# Mutating a minibinder against a Bacteroidota AraC-family regulator

The target was an AraC-family transcriptional regulator from Bacteroidota.

Target sequence: MKIYIKNMVCIRCKMVVQEQLKKMSLHHTVVKLGEVEVTDPLTNTQLNEFRTGLLKFGLIVLDDKKSMLIDKIKKVIIELIHYENEPLGINFSVYLSKKLNHEYTYMANLFSEVEGVNVEHYMISHKIERVKELLVYDKLSLTEISYKLSYSSVAHLCNQFKKITGITPSDFKKSSIENYRQAG

Starting binder sequence: QVSEEAALAILERLFAAPDESAIDRIVREARKNGISAKELLRYLEKFGDRYDPRFYSIRFALRLAAQ

This is the structural model for those sequences.
């Protein structure tokens, strides 16, 4: 069960959440900036206690609908980037808005408040990981990858890849092959 | 054979890795100590956070090591 928390953007906030969970004798929890994962679902009484305890510190536990929306946004992006085989035929903001039945600006603002990064940067991070896999493991050309991931050009893909990783896709491919030869 | 506890400790190190080179070093160390990339892949799929972009960096490194 994932519980999303608004305004949880620093290490001190993480410590406040950890202390509240300790007070409630909740074990097997993972606390990240913006979220808590618990192995066993909380009862309504436990969730109310958690919400009330954190509100005193200005930490807002999102309701089930908002938490589910953050989860759905992440799932849509992951399925589109890592598991969809066809390029997106429409603008991403239009796609997301239609898929989840919310205004894009609303979803993007909520995502930024909770995750600390905008939804576009989150998507780009996943795209770059997918480029690495397609380039080295599936051995696709940069032209094929740029089409598959809806880049406007190979140049666009290369520029974004270098901006995020610090090196070109070609250098990444060469480096990755050398590392596995040395391991092997 | 690998204990689940040992495999989870390695996954924790992998998710804390600062870059691709650190991931590759951790995978190499695990293989040297008799922990297969295929076993780590199984535990990654079962316990790893798919929402973290690093999941895909780790999966990529393990898939290549398992070839």
């Amino acid at each position: 069960m994932k519980i999303y928390i608004k305004n949880m953007v620093c290490i001190r906030c993480k410590m406040v959440v950890q202390e509240q969970l300790k007070k409630m004798s909740l074990h097997h929890t993972v606390v990240k900036l913006g979220e808590v994962e618990v192995t066993d679902p909380l009862t309504n009484t436990q969730l109310n206690e958690f919400r009330t305890g954190l509100l005193k510190f200005g930490l807002i536990v999102l309701d089930d609908k908002k938490s589910m929306l953050i989860d759905k946004i992440k799932k849509v992006i992951i399925e589109l980037i890592h598991y969809e085989n066809e390029p997106l035929g429409i603008n991403f903001s239009v796609y997301l808005s239609k898929k989840l039945n919310h205004e894009y600006t609303y979803m993007a603002n909520l995502f930024s408040e909770v995750e600390g990064v905008n939804v576009e940067h989150y998507m780009i991070s996943h795209k770059i990981e997918r480029v690495k896999e397609l380039l080295v493991y599936d051995k696709l050309s940069l032209t094929e990858i740029s089409y598959k991931l809806s880049y406007s050009s190979v140049a666009h893909l290369c520029n974004q890849f270098k901006k995020i990783t610090g090196i070109t896709p070609s250098d990444f491919k060469k480096s990755s092959i050398e590392n596995y030869r040395q391991a092997g | 054979q690998v204990s689940e506890e040992a495999a989870l400790a390695i996954l924790e190190r992998l998710f804390a890795a600062p870059d691709e080179s650190a991931i590759d070093r951790i995978v190499r160390e695990a293989r040297k100590n008799g922990i297969s990339a295929k076993e780590l892949l199984r535990y990654l799929e079962k316990f790893g956070d798919r929402y973290d972009p690093r999941f895909y960096s780790i999966r990529f490194a393990l898939r290549l090591a398992a070839q």

All structures were computed, and each change in binding reflects how a structure prediction model judged that variant's interface, not a measurement.

## The loop before helix 4

Round 1 combined Glu20→Asp in binder helix 2 with Tyr51→Arg in the loop before helix 4. Computed binding held level, and the starting design was retained. Asp20 preserved the salt bridge to target Lys132. Arg51 kept the tyrosine's packing on target Lys74 and Ile78 and its backbone hydrogen bonds to Tyr122 and His126. It gained a salt bridge to target Asp71 but brought positive charge near Lys2, effects that may have cancelled.

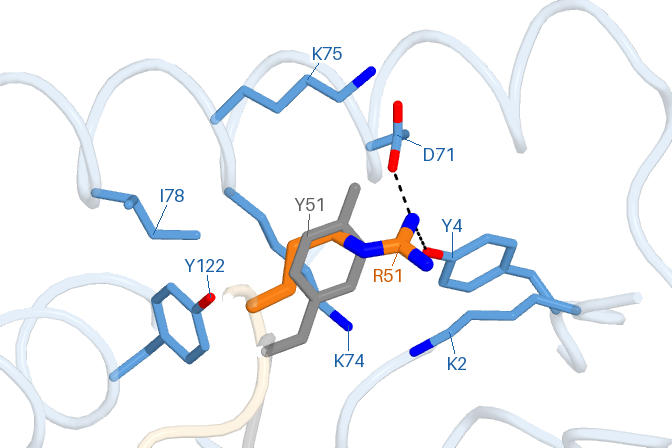
Tyr51→Arg near target Lys2, Asp71, Lys74 and Ile78, with the old side chain in gray, the new one in orange and target residues in blue. Dashes in these pictures mark polar contacts in a single prediction; the description keeps to bonds found in a majority of the models.

Round 2 paired Tyr51→Ile with Ala65→Pro in helix 4. The modelled interaction got weaker, and both were dropped. Ile51 still packed on target Lys74 but no longer on Lys2, Lys75 or Ile78. Position 65 only grazed target Tyr180 in either form, but proline lacks the backbone NH that a helix uses for hydrogen bonding. Lost packing or a disturbed helix could have been responsible.

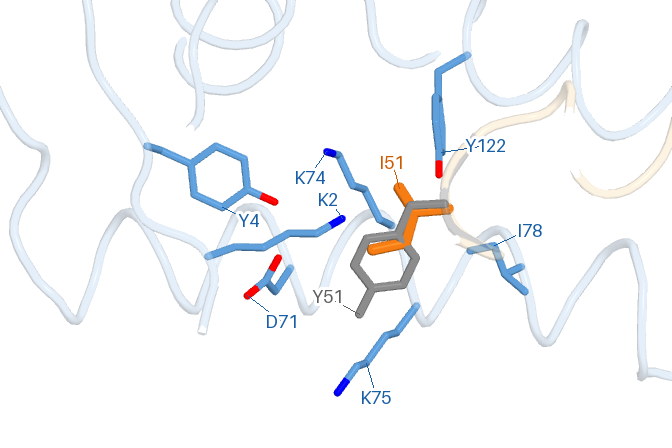
Tyr51→Ile beside target Lys2, Lys74, Lys75 and Ile78.

## Helix 4 and its flanking residues

Round 3 tested Phe60→Leu alone, in helix 4. Computed binding rose sharply, making this the best design so far. Like the phenylalanine, leucine packed on target Lys132, Glu133 and Phe172, but it contacted Tyr137 in place of Val136. Binder Ser57 also gained a hydrogen bond to target Lys132, and binder Asp24 packed on target Tyr180. The smaller, more adaptable hydrophobic side chain probably fitted between the target's aromatic rings better and let neighbouring residues settle.

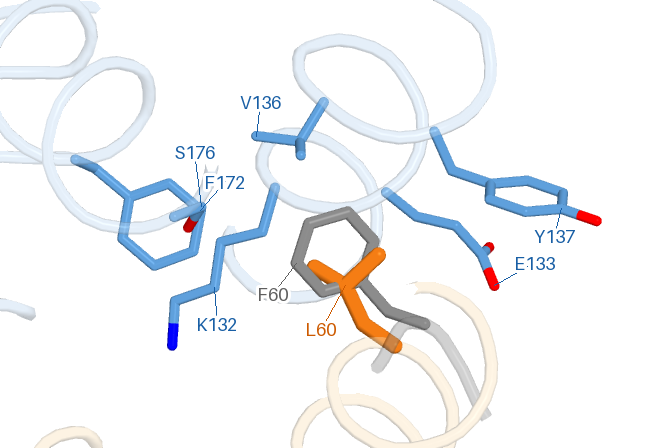
Phe60→Leu among target Lys132, Glu133, Val136, Tyr137 and Phe172.

In round 4, Tyr51→Pro and Leu60→Lys together made the modelled interaction much weaker, so the Leu60 design stood. Pro51 lost packing on target Lys75 but kept the backbone hydrogen bonds, presumably through its carbonyl. Lys60 lost contact with target Tyr137 and Phe172. A charged side chain likely suited this aromatic patch poorly, although the proline may also have contributed.

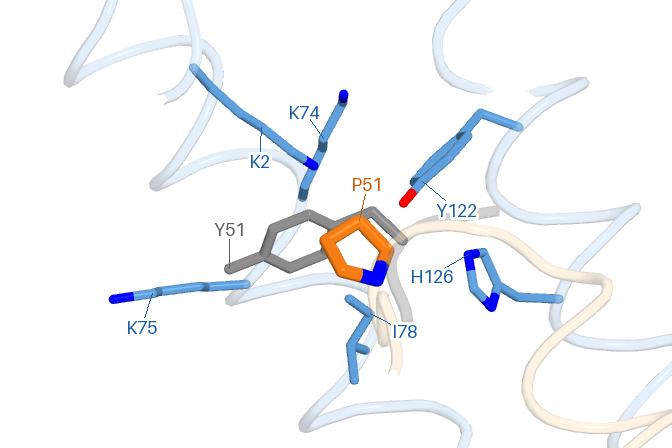
Tyr51→Pro near target Lys74, Ile78, Tyr122 and His126.

Round 5 introduced Pro53→Gln in helix 4 and Gln67→Leu at the binder's C-terminus. Computed binding fell steeply, and neither was kept. Proline had packed on target Ser125 and His126, whereas glutamine reached only His126. Binder Tyr51 also lost its contacts with target Lys74 and Tyr122. Position 67 made only glancing contact with target Tyr137 before and after, suggesting that the rigid proline had helped position the preceding loop.

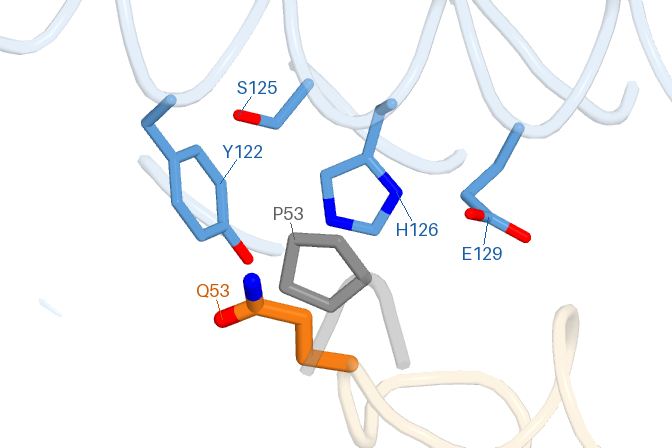
Pro53→Gln beside target Tyr122, Ser125 and His126.

Round 6 made the helix 4 mutations Tyr56→Asn and Ala61→Phe. The modelled interaction weakened greatly, and the pair was discarded. Tyr56 had lain against target His82, His126 and Glu129, while asparagine offered just a hydrogen bond to His82. Phe61 packed on target Tyr180, which alanine had hardly reached, and on Ala183. The binder shifted on the target, and its Glu20 lost the salt bridge to target Lys132. Removing one ring or accommodating the other could have caused the movement.

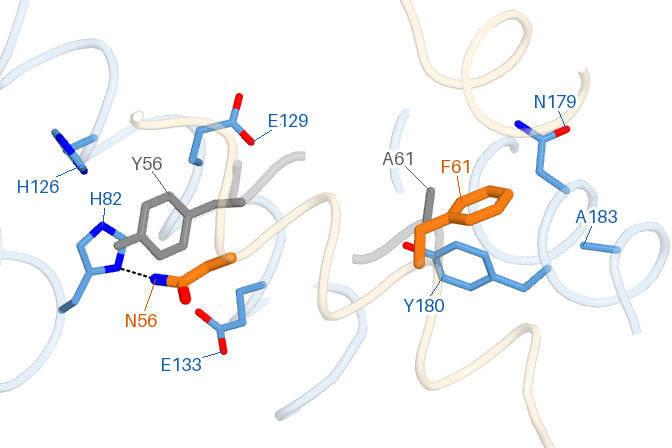
Tyr56→Asn and Ala61→Phe with target His82, His126, Glu129, Tyr180 and Ala183.

With Arg50→Pro, a loop mutation in round 7, computed binding was essentially unchanged, and Arg50 stayed. Arginine had only brushed target Ile78, Tyr83 and His126, and proline remained at the margins of Ile78 and His126. The side chain apparently contributed little.

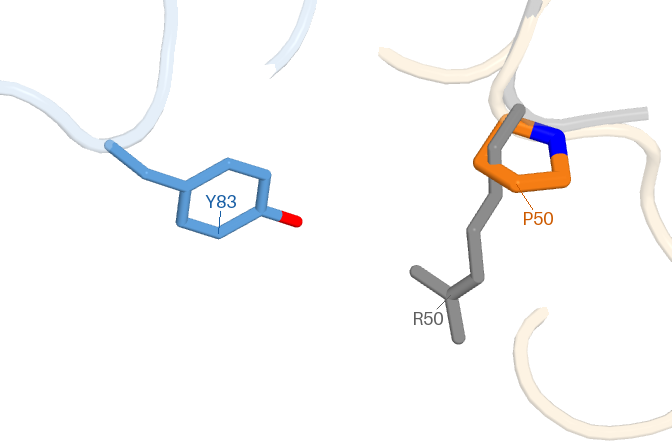
Arg50→Pro near target Tyr83.

Round 8 combined Pro53→Asp and Leu60→Ile, both in helix 4. Computed binding went down, and the best design so far was unchanged. Asp53 hydrogen-bonded to target Tyr122 and His126 but gave up packing on Ser125. Ile60, like the earlier lysine, missed target Tyr137 and Phe172. Isoleucine branches closer to the backbone than leucine, so shape may have mattered as well as hydrophobicity, though the mutations were not tested separately.

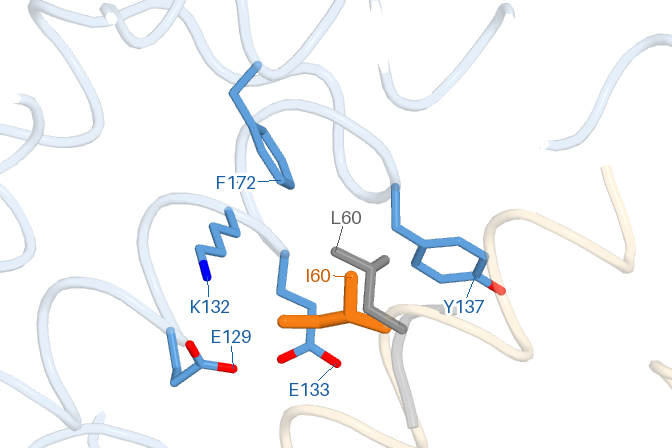
Leu60→Ile among target Lys132, Glu133, Tyr137 and Phe172.

## Helices 1 and 2 and the loops

Round 9 tested Glu12→Ala in helix 1. The modelled interaction was about as strong as before, and the mutation was not adopted. Neither side chain made steady contact with the target. A salt bridge appeared between binder Asp52 and target Lys32 without evident benefit.

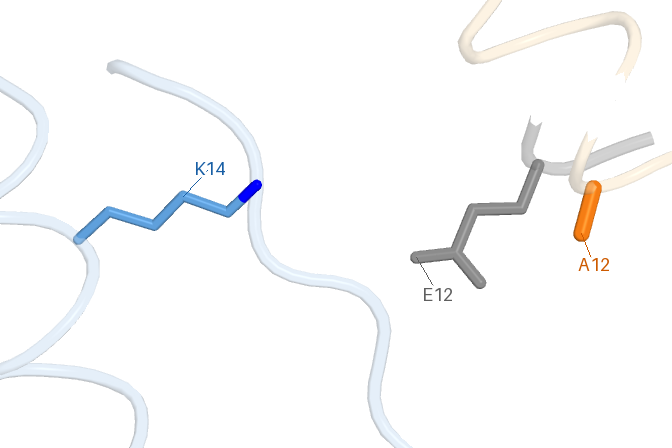
Glu12→Ala shown with target Lys14.

Round 10 paired Asp24→Trp in helix 2 with Tyr51→Thr in the loop. The modelled interaction got stronger, and this became the best design so far. Asp24 had hydrogen-bonded to target Asn179 and Tyr180 and packed on the latter. Tryptophan gave up those bonds but packed across Asn179, Tyr180 and Ala183. Thr51 lost packing on target Lys75, kept Lys74, Ile78 and the backbone bonds, and added a hydrogen bond to Lys2. The broad indole surface, the threonine hydroxyl or both could explain the gain.

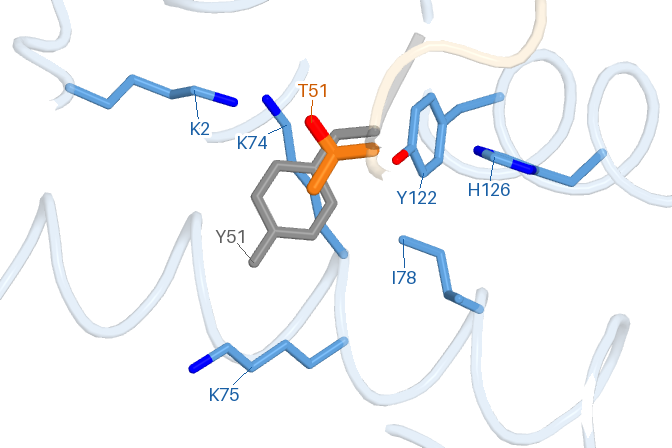
Tyr51→Thr near target Lys2, Lys74, Ile78, Tyr122 and His126.

In round 11, Glu20→Asp on its own left computed binding where it was, so Glu20 remained in helix 2. The shorter acid kept the salt bridge to target Lys132. It lost packing on target Phe172 but also no longer sat close to the like-charged Glu129, possibly an even trade.

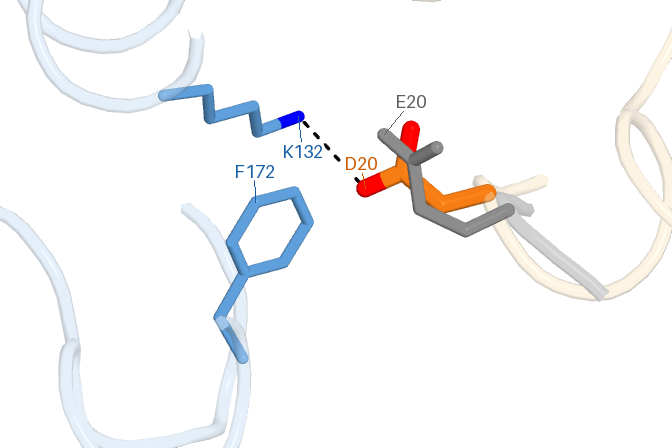
Glu20→Asp beside target Lys132 and Phe172.

Round 12 made Asp49→Asn in the loop and Tyr56→Phe in helix 4. The result was a weaker modelled interaction, and both were set aside. Asp49 had formed salt bridges with target Lys2 and Lys32, despite nearby Glu35 and Glu37, whereas neutral asparagine held no steady contact. Phe56 retained the tyrosine's packing on target His82, His126 and Glu129. The lost charge was therefore the likelier cause, although a role for the tyrosine hydroxyl was not excluded.

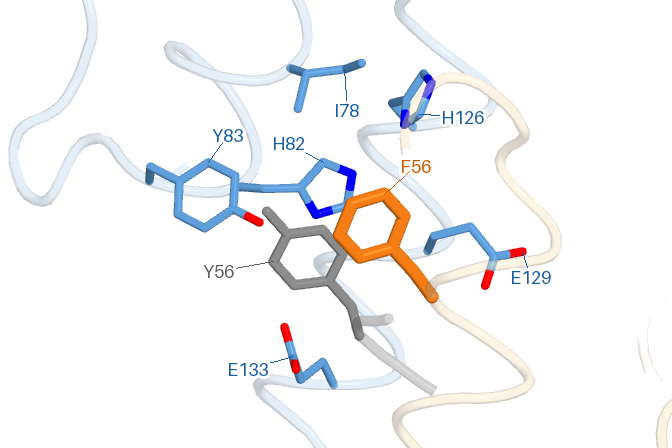
Tyr56→Phe among target His82, His126 and Glu129.

Round 13 tested the loop mutations Ile35→Val and Asp52→Arg. Computed binding showed no clear change, and neither was carried forward. Position 35 had no lasting target contact in either form. Arg52 replaced a salt bridge to target Lys32 with packing against that like-charged residue. Tolerance of the charge reversal suggested that this bridge was dispensable.

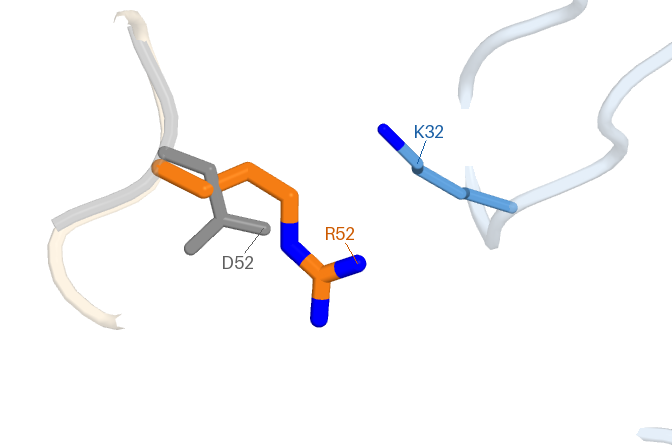
Asp52→Arg beside target Lys32.

Combining Glu20→Asp with Asp52→Arg in round 14 left the modelled interaction much the same, and the round 10 design was retained. Asp20 kept both the salt bridge to target Lys132 and the packing on Phe172. Arg52 again placed positive charge near target Lys32 at no apparent cost.

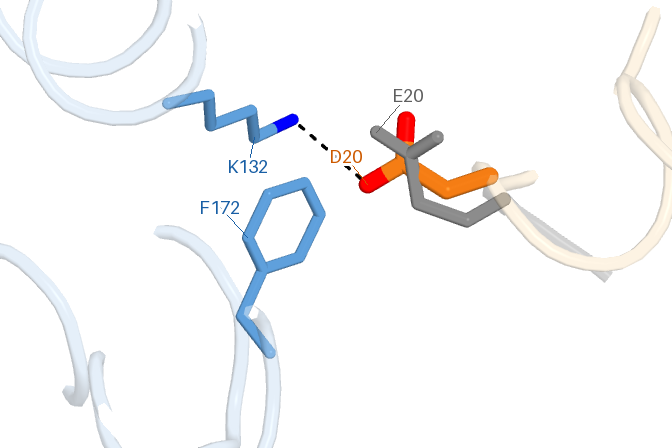
Glu20→Asp with target Lys132 and Phe172.

Round 15 tested Arg31→Lys in helix 2. Computed binding stayed flat, and Arg31 was kept. Both long, basic side chains hydrogen-bonded to the backbone of target Ala183, which probably made them interchangeable.

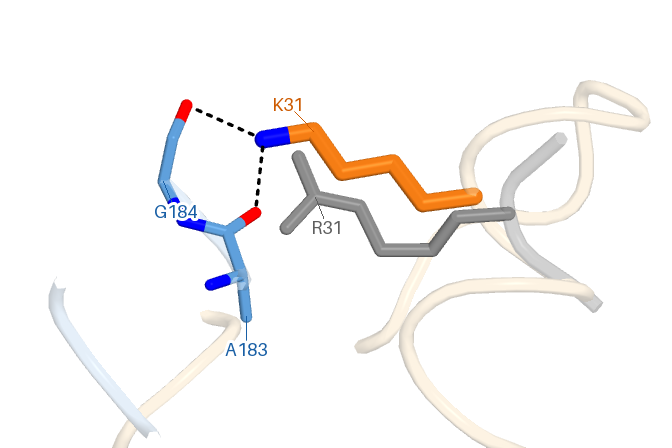
Arg31→Lys near target Ala183 and Gly184.

## The whole interface

The best design overall came from round 10 and carried Asp24→Trp, Tyr51→Thr and Phe60→Leu. Its computed binding was far above that of the starting design, and its interface was predicted with confidence.

Final binder sequence: QVSEEAALAILERLFAAPDESAIWRIVREARKNGISAKELLRYLEKFGDRTDPRFYSIRLALRLAAQ

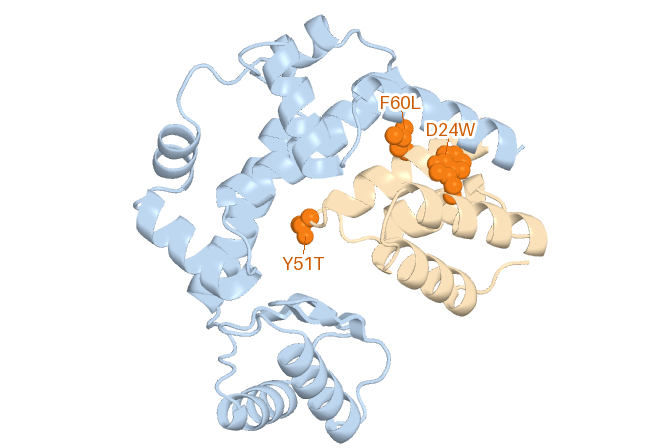
The final complex, with the target in pale blue, the binder in pale orange and side chains that differ from the start as orange spheres.

The predictions favored an interface centred on binder helix 4, with leucine at position 60 reaching target Tyr137 and Phe172. This was the only gain traced to a single mutation. The best design also kept Pro53 against target Ser125 and His126, and an aromatic ring at position 56 against His82, His126 and Glu129. Binder Ser57 and Arg59 supplied polar contacts to target Glu129 and Glu133, and binder Leu64 packed on target Val136 and Tyr180, though none of these binder positions was varied.

On either side of this helix, the predictions favored an acid at binder position 49 for target Lys2 and Lys32, and the pairing of Thr51, near target Lys2, with Trp24 over target Tyr180. Either acid served at position 20, and either arginine or lysine at 31. Positions 12, 35, 50 and 52 tolerated the substitutions tried.

The mutations to avoid, on these predictions, were lysine, isoleucine or a return to phenylalanine at 60, polar replacements for Pro53, a small residue at 56 with a bulky one at 61, neutralizing Asp49, and proline at 65. Apart from phenylalanine at 60, each was tested only alongside another mutation, so its individual cost remained uncertain.